The binder covers one edge of the β-sheet of small ubiquitin-related modifier (SUMO) from flowering plants, along with part of the neighboring helix and nearby loops. None of these binders has been made or tested; all structures and binding effects are predictions.

The target sequence is: MSGVTNQEEDKKPTDQSAHINLKVKGQDGNEVFFRIKRSTQLKKLMNAYCDRQSVDLNSIAFLFDGRRLRAEQTPEELEMEDGDEIDAMLHQTGGGGAII

The starting design, a 93-residue minibinder, is: SDDFIMRNLSPRELRAYVRVYRKALRKLRAARSRRERARLYHKHIADILFQIVGLVLGIPDDEPMVLTKAEVEVLARQLERARRRIEREERAQ

A model of the two together, with the target as the first chain:
């Protein structure tokens, strides 16, 4: 057998093994879908979510499996799977409605 | 008119994505519960839509993409229209 294997040169629009699709679910039931690389810091997802929802990043806690996410974490290190859900919850800080 | 998918994809690209979409629909029809169907929709349909949007808008592979549920629903209806058109054209050949 040859040491060189040339499988196919088909274009496949859906082969995205380096990426992961995540859903962010707000307290109001609003759902936002994300596609990011497994190596991308979740800061980018958090910023994009807050921009689209017109909310302050400091007013939102993001939870995965009940644990608070940190901006520096990645889907890869958290072993997130395609289709996983992140909960976005408004912070209850001591400052009242104007803070959130 | 305002069909983002039909307006922006070449006929070859459209047929390629419709082919993958048909496969995804078969998986959705085989789902055994509403929860599994929702999971498969997220996994397959949203992913197809992200790839189309990324292709059309020239979004780099390492750039995060975001779609609201409403946007997904609009684009999914457009993809379904494209499927119907392609299948009609295939029958006319």
């Amino acid at each position: 057998m040859s040491g060189v294997t040339n499988q196919e040169e088909d274009k496949k629009p859906t082969d995205q093994s380096a990426h992961i699709n995540l859903k962010v679910k707000g307290q109001d039931g609003n759902e936002v879908f994300f596609r990011i690389k497994r190596s991308t810091q979740l800061k980018k997802l958090m910023n994009a979510y807050c921009d689209r929802q017109s909310v302050d990043l400091n007013s939102i806690a993001f939870l995965f499996d009940g644990r608070r996410l940190r901006a520096e974490q990645t889907p890869e290190e958290l072993e997130m799977e395609d289709g996983d859900e992140i909960d976005a919850m408004l912070h209850q800080t001591g400052g009242g409605g104007a803070i959130i | 008119s305002d069909d983002f998918i039909m307006r922006n994809l070449s006929p070859r690209e459209l047929r390629a994505y419709v082919r993958v979409y048909r496969k995804a629909l078969r998986k959705l029809r085989a789902a055994r519960s509403r929860r599994e169907r929702a999971r498969l929709y997220h996994k397959h349909i949203a992913d197809i839509l992200f790839q189309i949007v990324g292709l059309v808008l020239g979004i780099p592979d390492d750039e995060p993409m975001v779609l609201t549920k409403a946007e997904v629903e609009v684009l999914a209806r457009q993809l379904e229209r494209a499927r119907r058109r392609i299948e009609r054209e295939e029958r006319a050949q």

A short binder strand pairs with the target strand running from Glu31 to Arg35. The binder's third helix lies across target Phe33 and Arg35, while its second helix meets target Pro13. Each mutant is built on the incumbent, the best design so far, and compared with it.

What happens when binder Lys69 goes to Phe and Glu71 to Tyr? Both sit in the fourth helix: the lysine makes a backbone hydrogen bond with target Glu31 and rests on Phe33, while the glutamate forms a salt bridge with target Arg52. Predicted affinity is far lower. Phe69 still meets target Phe33, but the hydrogen bond and salt bridge disappear. Either loss could be responsible.

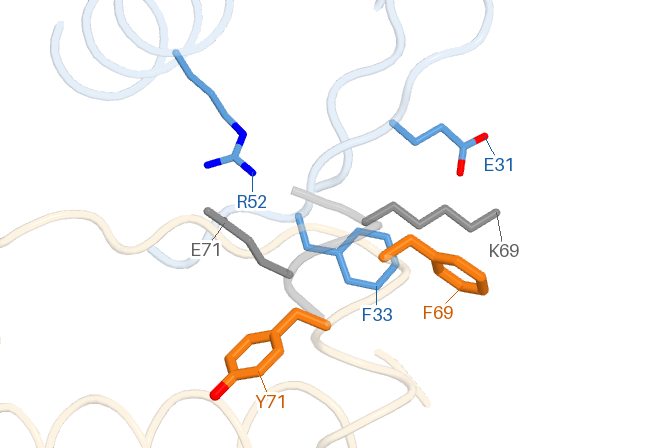
Lys69 to Phe and Glu71 to Tyr near target Glu31, Phe33 and Arg52, with old side chains gray, new ones orange and target residues blue. These views use one predicted model apiece and draw its polar contacts as dashes; some don't hold up in repeat predictions, and the text doesn't count them.

How does Leu67 to Phe fare? This binder strand residue pairs with target Phe33 through its backbone. The mutant ranks worse. The pairing survives, so the contacts offer no clear explanation.

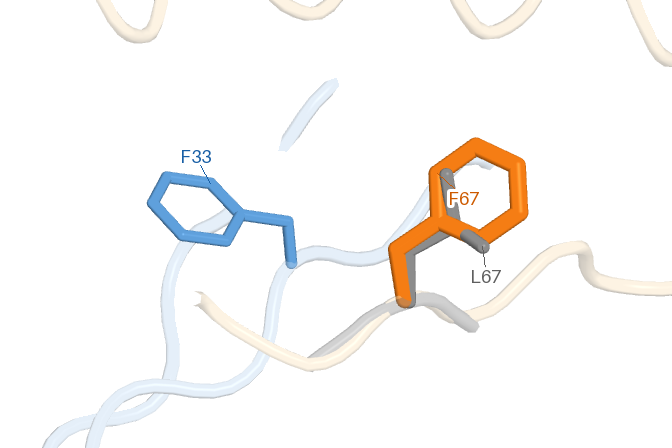
Leu67 to Phe beside target Phe33.

What about Asp62 to Tyr with Lys69 to Trp? Binder Asp62, in the loop before the strand, lies against target Lys37, and Lys69 meets target Glu31 and Phe33. The modelled interaction gets much weaker. Trp69 preserves the lysine's contacts, while Tyr62 only grazes target Lys37 and Lys44. Removing a negative charge near these lysines may contribute.

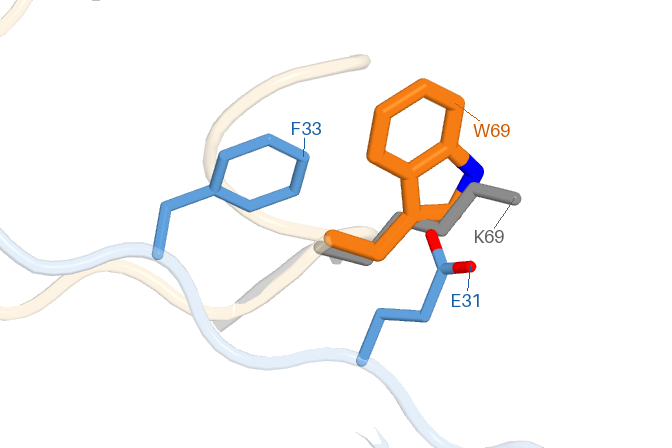
Lys69 to Trp beside target Glu31 and Phe33.

What comes of Phe50 to Ile with Thr68 to Val? From the binder's third helix, Phe50 covers target Phe33, Phe34 and Arg35, whereas Thr68 on the strand hardly reaches the target. The pair is computed to be unfavorable. Ile50 loses target Phe34, and Val68 stays peripheral. Isoleucine's branching near the backbone may suit the helix poorly, but the mutations cannot be separated.

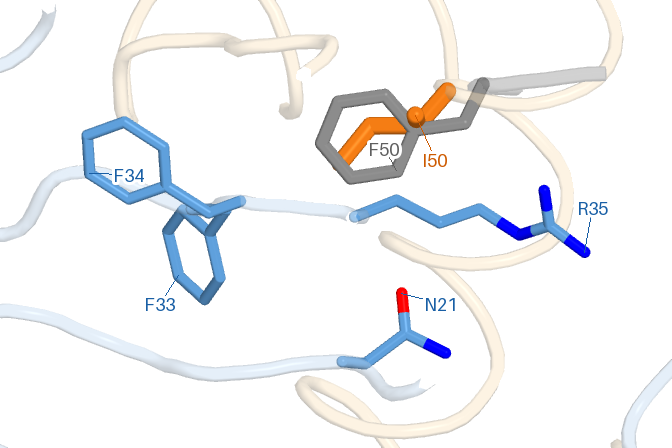
Phe50 to Ile among target Asn21, Phe33, Phe34 and Arg35.

And Phe50 to Trp, which enlarges the ring facing those same target residues? This is predicted to weaken binding. Tryptophan keeps the local contacts, but the binder shifts: its Tyr17 and Val20 leave target Pro13, and its His42 leaves target Phe33. The ring is probably too bulky for the helices to settle as before.

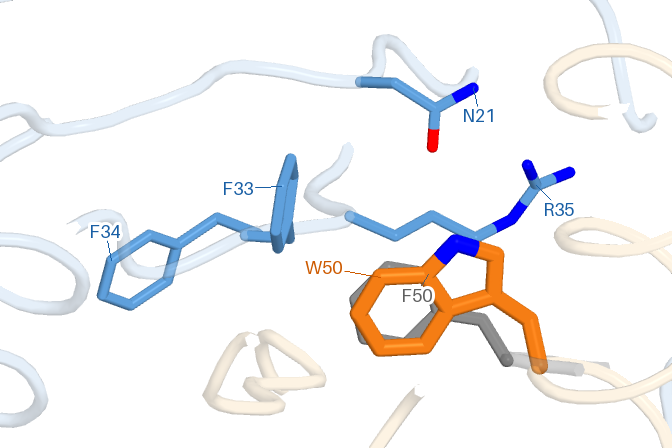
Phe50 to Trp among target Asn21, Phe33, Phe34 and Arg35.

What does Glu71 to Asp do, shortening the binder's salt-bridge partner for target Arg52? Predicted affinity is lower. The bridge remains and binder Thr68 now touches the arginine, but the backbone of binder Val66 loses its hydrogen bond to it. The shorter acid may draw the arginine into a less useful position.

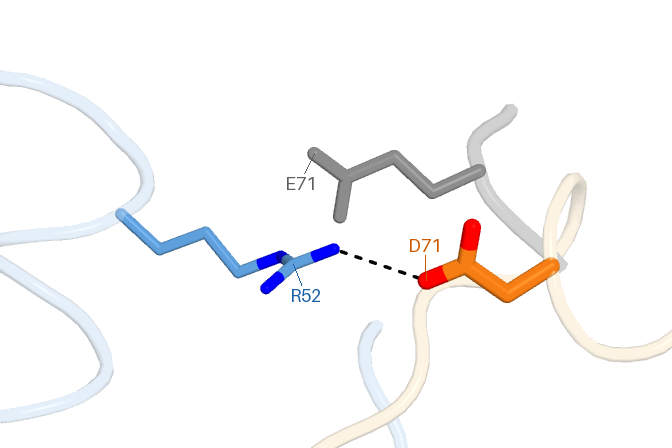
Glu71 to Asp beside target Arg52.

Does Tyr41 to Phe matter? This residue of the binder's third helix has no lasting contact with the target. The ranking is essentially unchanged. Phenylalanine makes none either, suggesting that the hydroxyl is dispensable.

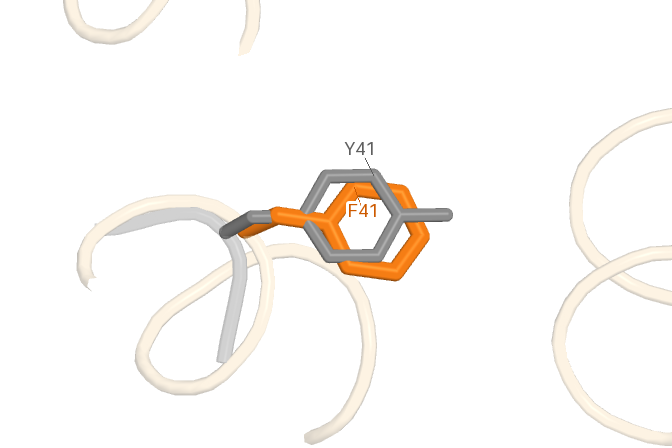
Tyr41 to Phe, with no target residue close enough to draw.

What follows from Gln51 to Phe? The glutamine, also in the third helix, lies against target Pro13 and Thr14 and hydrogen-bonds to their backbone. Predicted affinity stays about level. The ring retains only the contact with Pro13, so either those hydrogen bonds are worth little or nonpolar packing compensates.

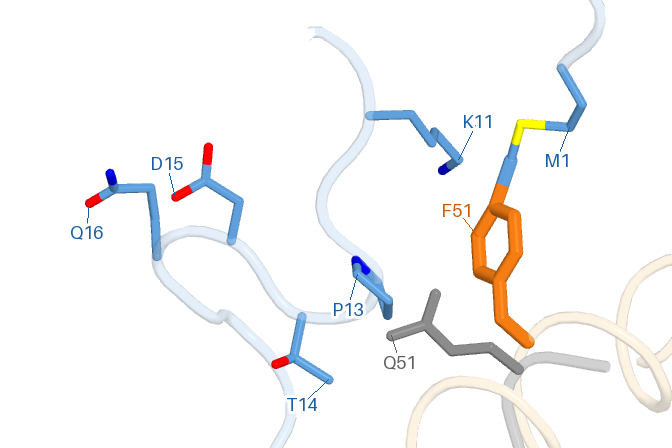
Gln51 to Phe near target residues including Pro13 and Thr14.

How do Asp62 to Gln and Val66 to Arg fare together? Binder Asp62 touches target Lys37, while Val66 nestles against target Phe34 and Arg52. The mutant ranks far worse. No reliable bound arrangement emerges, so there are no new contacts to interpret. Plausibly, a long positive side chain fits badly in a valine-sized space beside another arginine, though the loop mutation may share the blame.

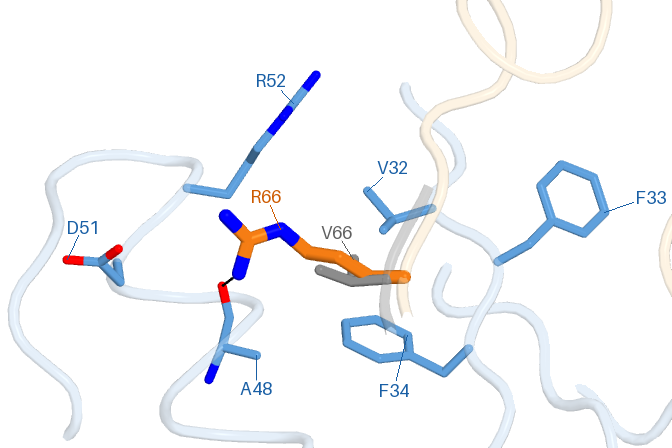
Val66 to Arg near target Phe34, Ala48, Asp51 and Arg52.

What about Ile48 to Leu with Met65 to Trp? Binder Ile48, in the third helix, makes no consistent target contact; Met65 pairs with the backbone of target Arg35 and also leans against that residue. The combination is computed to be strongly unfavorable. Trp65 keeps the pairing but loses the packing, Leu48 brushes target Pro13, and the second helix picks up target Lys11 and Lys12. Tryptophan may be too large for this strand position, although its effect is not isolated.

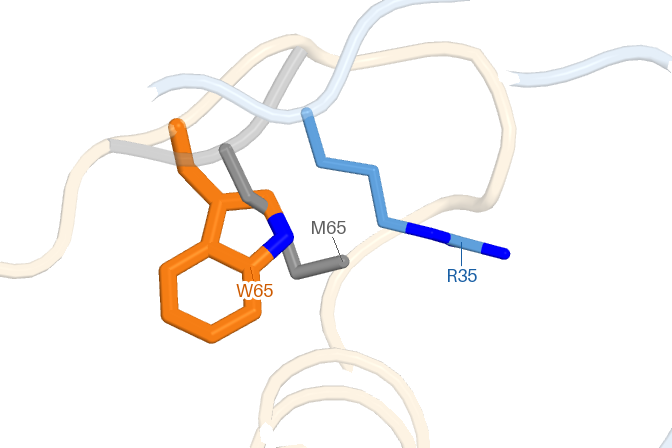
Met65 to Trp beside target Arg35.

What does Lys69 to Trp do alone, at the binder position touching target Glu31 and Phe33? The modelled interaction gets weaker. Both contacts persist, so the cost may come from losing a positive charge near the glutamate. The drop is smaller than when Asp62 to Tyr accompanies it, suggesting that the loop mutation adds its own penalty.

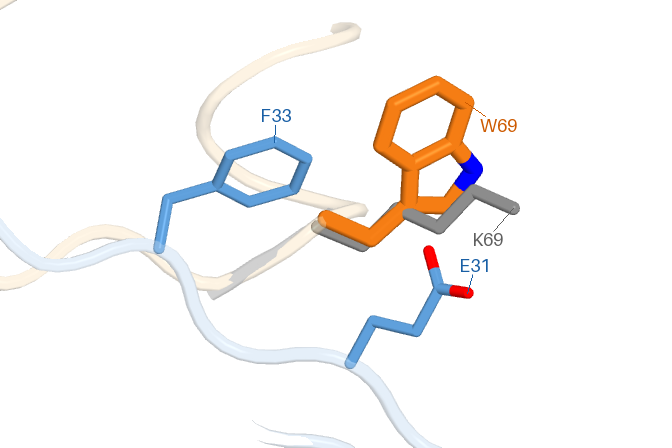
Lys69 to Trp with target Glu31 and Phe33.

How does Phe50 to Leu compare, replacing the binder's ring over target Phe33, Phe34 and Arg35? Predicted affinity is higher, and this mutant becomes the incumbent. Leu50 gives up target Phe34, but binder Asp47 now rests against target Asn21, Gln51 against target Arg35, and the Asp62 backbone bonds to target Lys44. A smaller, helix-friendly side chain may let its neighbors settle. The isoleucine mutant gains similar packing yet ranks worse, so contacts alone cannot explain the difference.

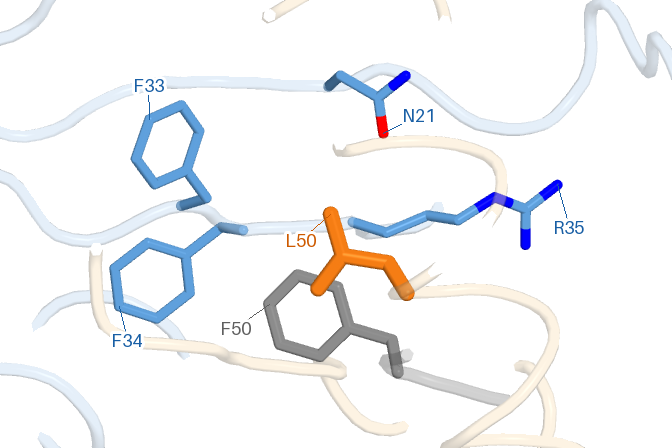
Phe50 to Leu among target Asn21, Phe33, Phe34 and Arg35.

With Leu50 in place, what does Asp61 to Ser do? In the incumbent, this loop residue only skims target His19 and Lys37. The mutation is predicted to weaken binding. Ser61 makes a backbone hydrogen bond to His19, but that may not repay the lost attraction between an acid and the nearby lysine.

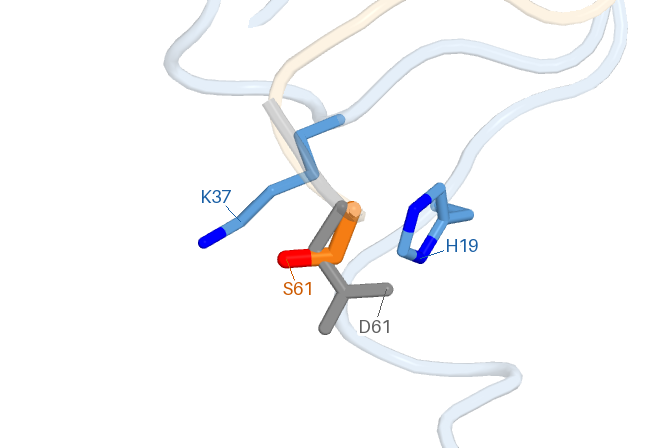
Asp61 to Ser beside target His19 and Lys37.

What happens with Glu13 to Thr and Met65 to Val? Binder Glu13, in the second helix, has no stable target contact, and Met65 now holds target Arg35 only through the backbone. The mutant ranks better, and both mutations are carried forward. Neither position changes its contacts, though binder Leu50 now reaches target Phe34. Valine's preference for strands could help, as could removing an acid near the target's acidic N-terminal region; neither mutation can take sole credit.

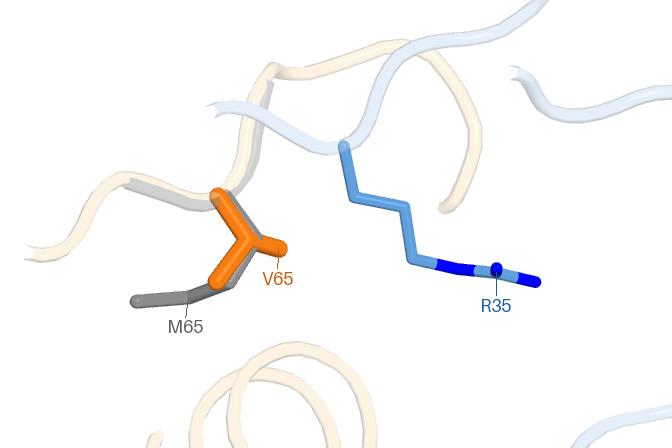
Met65 to Val beside target Arg35.

What about trimming Gln51 to Ala? The binder's glutamine currently touches target Pro13 and Arg35 and bonds to the backbone of Thr14. Predicted binding hardly moves, and the incumbent stays. Alanine makes only glancing contact, while target Asn21 trades its hydrogen bond with binder Asp47 for bonds with His42. Such rearrangement may offset the loss.

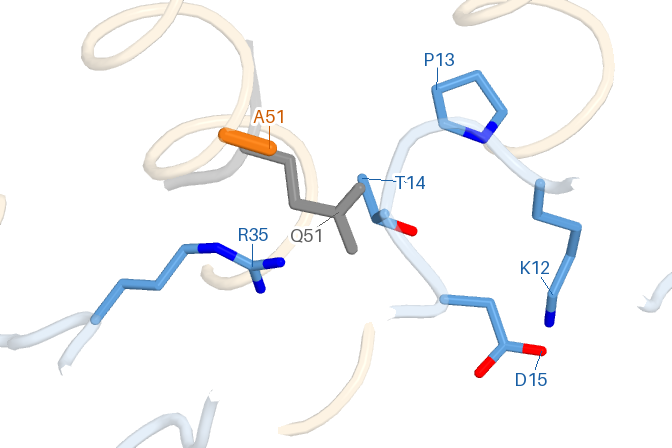
Gln51 to Ala near target Pro13, Thr14 and Arg35.

How do Asp47 to Glu and Leu67 to Met fare? Binder Asp47 hydrogen-bonds to target Asn21 and forms a salt bridge with Arg35, while Leu67 pairs with target Phe33. The mutant ranks about the same and is not kept. Met67 preserves the pairing. Glu47 exchanges the aspartate's polar contacts for a hydrogen bond to target Gln16 and approaches the like-charged target Asp82. Gains and losses may roughly cancel.

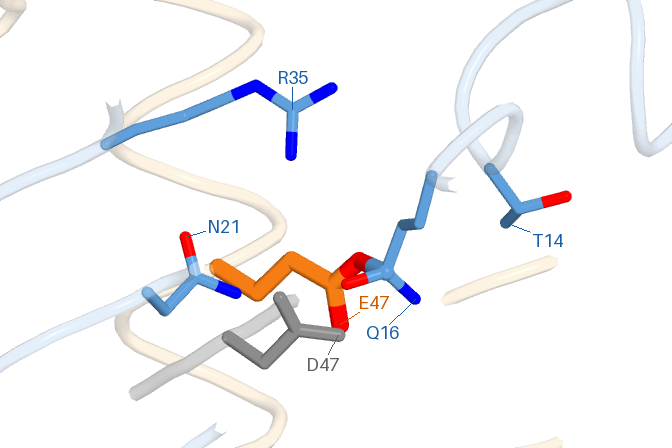
Asp47 to Glu among target Thr14, Gln16, Asn21 and Arg35.

What results from Leu50 to Gln with Leu67 to Ile? Binder Leu50 covers target Phe33, Phe34 and Arg35, and Leu67 bonds to the Phe33 backbone. Predicted affinity is much lower. All these contacts persist, and Gln50 even adds a hydrogen bond to the backbone of target Phe33. Burying a polar amide may cost more than that bond returns, though Ile67 could also contribute.

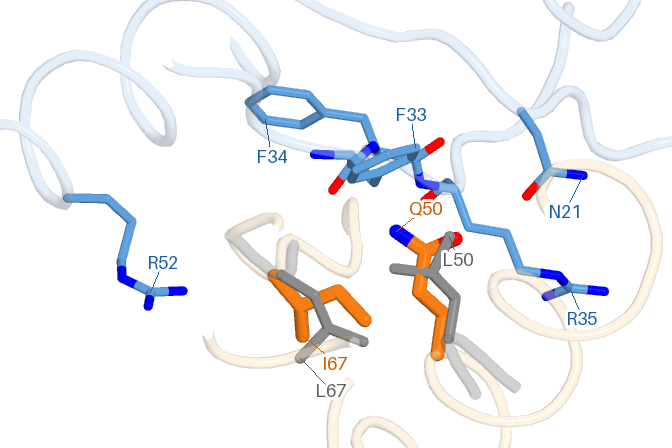
Leu50 to Gln and Leu67 to Ile near target Phe33, Phe34 and Arg35.

What does His42 to Thr do? From the binder's third helix, the histidine touches only target Phe33. The mutation is predicted to strengthen binding and joins the incumbent. Thr42 fits against target Asn21, Leu22, Phe33 and Gly83. Binder Arg39, Ala16 and Ser10 also gain contacts with target Gly83, Pro13 and Asp10, respectively. The compact side chain probably lets the helices sit closer to the target.

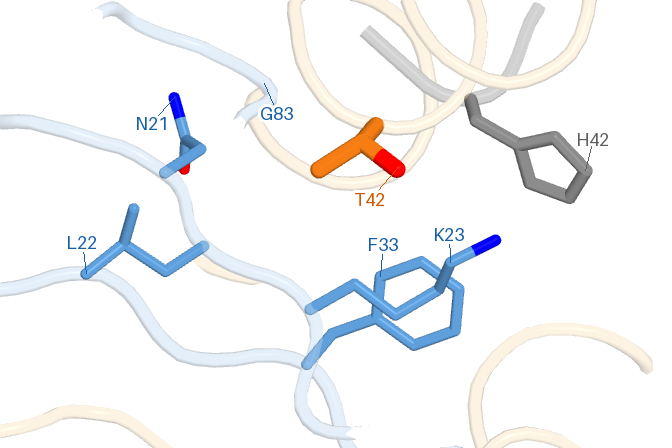
His42 to Thr among target Asn21, Leu22, Lys23, Phe33 and Gly83.

What about Arg12 to Asn with Asp61 to His? Binder Arg12, in the second helix, touches target Asp10, while Asp61 now has hydrogen bonds to target His19 and a salt bridge with Lys37. The modelled interaction is about as strong as before, so the incumbent stays. Asn12 adds a hydrogen bond to target Asp10, and His61 keeps only the backbone bond to target His19. One change may balance the other.

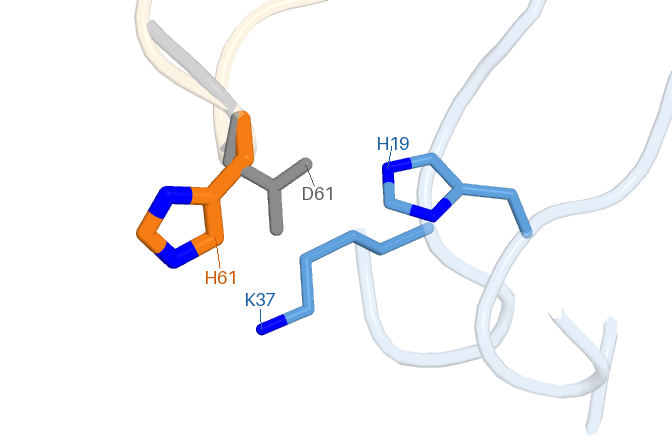
Asp61 to His beside target His19 and Lys37.

The best design of the series carries Glu13 to Thr, His42 to Thr, Phe50 to Leu and Met65 to Val. It ranks far better than the start, and its interface is predicted with confidence.

Its sequence is: SDDFIMRNLSPRTLRAYVRVYRKALRKLRAARSRRERARLYTKHIADILLQIVGLVLGIPDDEPVVLTKAEVEVLARQLERARRRIEREERAQ

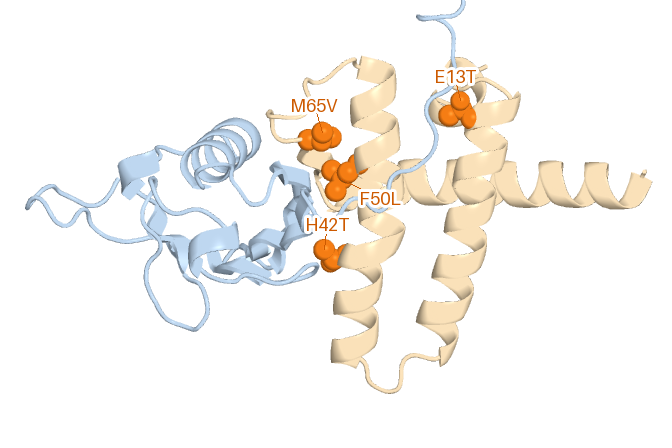
The final complex, with the target pale blue, the binder pale orange and side chains that differ from the start shown as orange spheres.

Against this target, the predictions favor a binder that extends the sheet, with backbone hydrogen bonds from binder positions 65, 67 and 69 to target Arg35, Phe33 and Glu31. Modest nonpolar side chains suit the strand: valine at 65 and 66, and leucine at 67. On the helix covering target Phe33, the preferred residues are leucine at 50 and a compact threonine at 42. Binder positions 41 and 51 tolerate the substitutions tried.

Around that core, the predictions favor complementary charges: aspartates at binder 61 and 62 near target Lys37 and Lys44, lysine at 69 near target Glu31, and glutamate, with its full reach, at 71 for target Arg52. They argue against aromatic residues at binder 50, 67 and 69. Less certainly, because the evidence comes from paired mutations, they also argue against bulk at 65, a positive charge at 66 and a polar group at 50, even one that adds a hydrogen bond.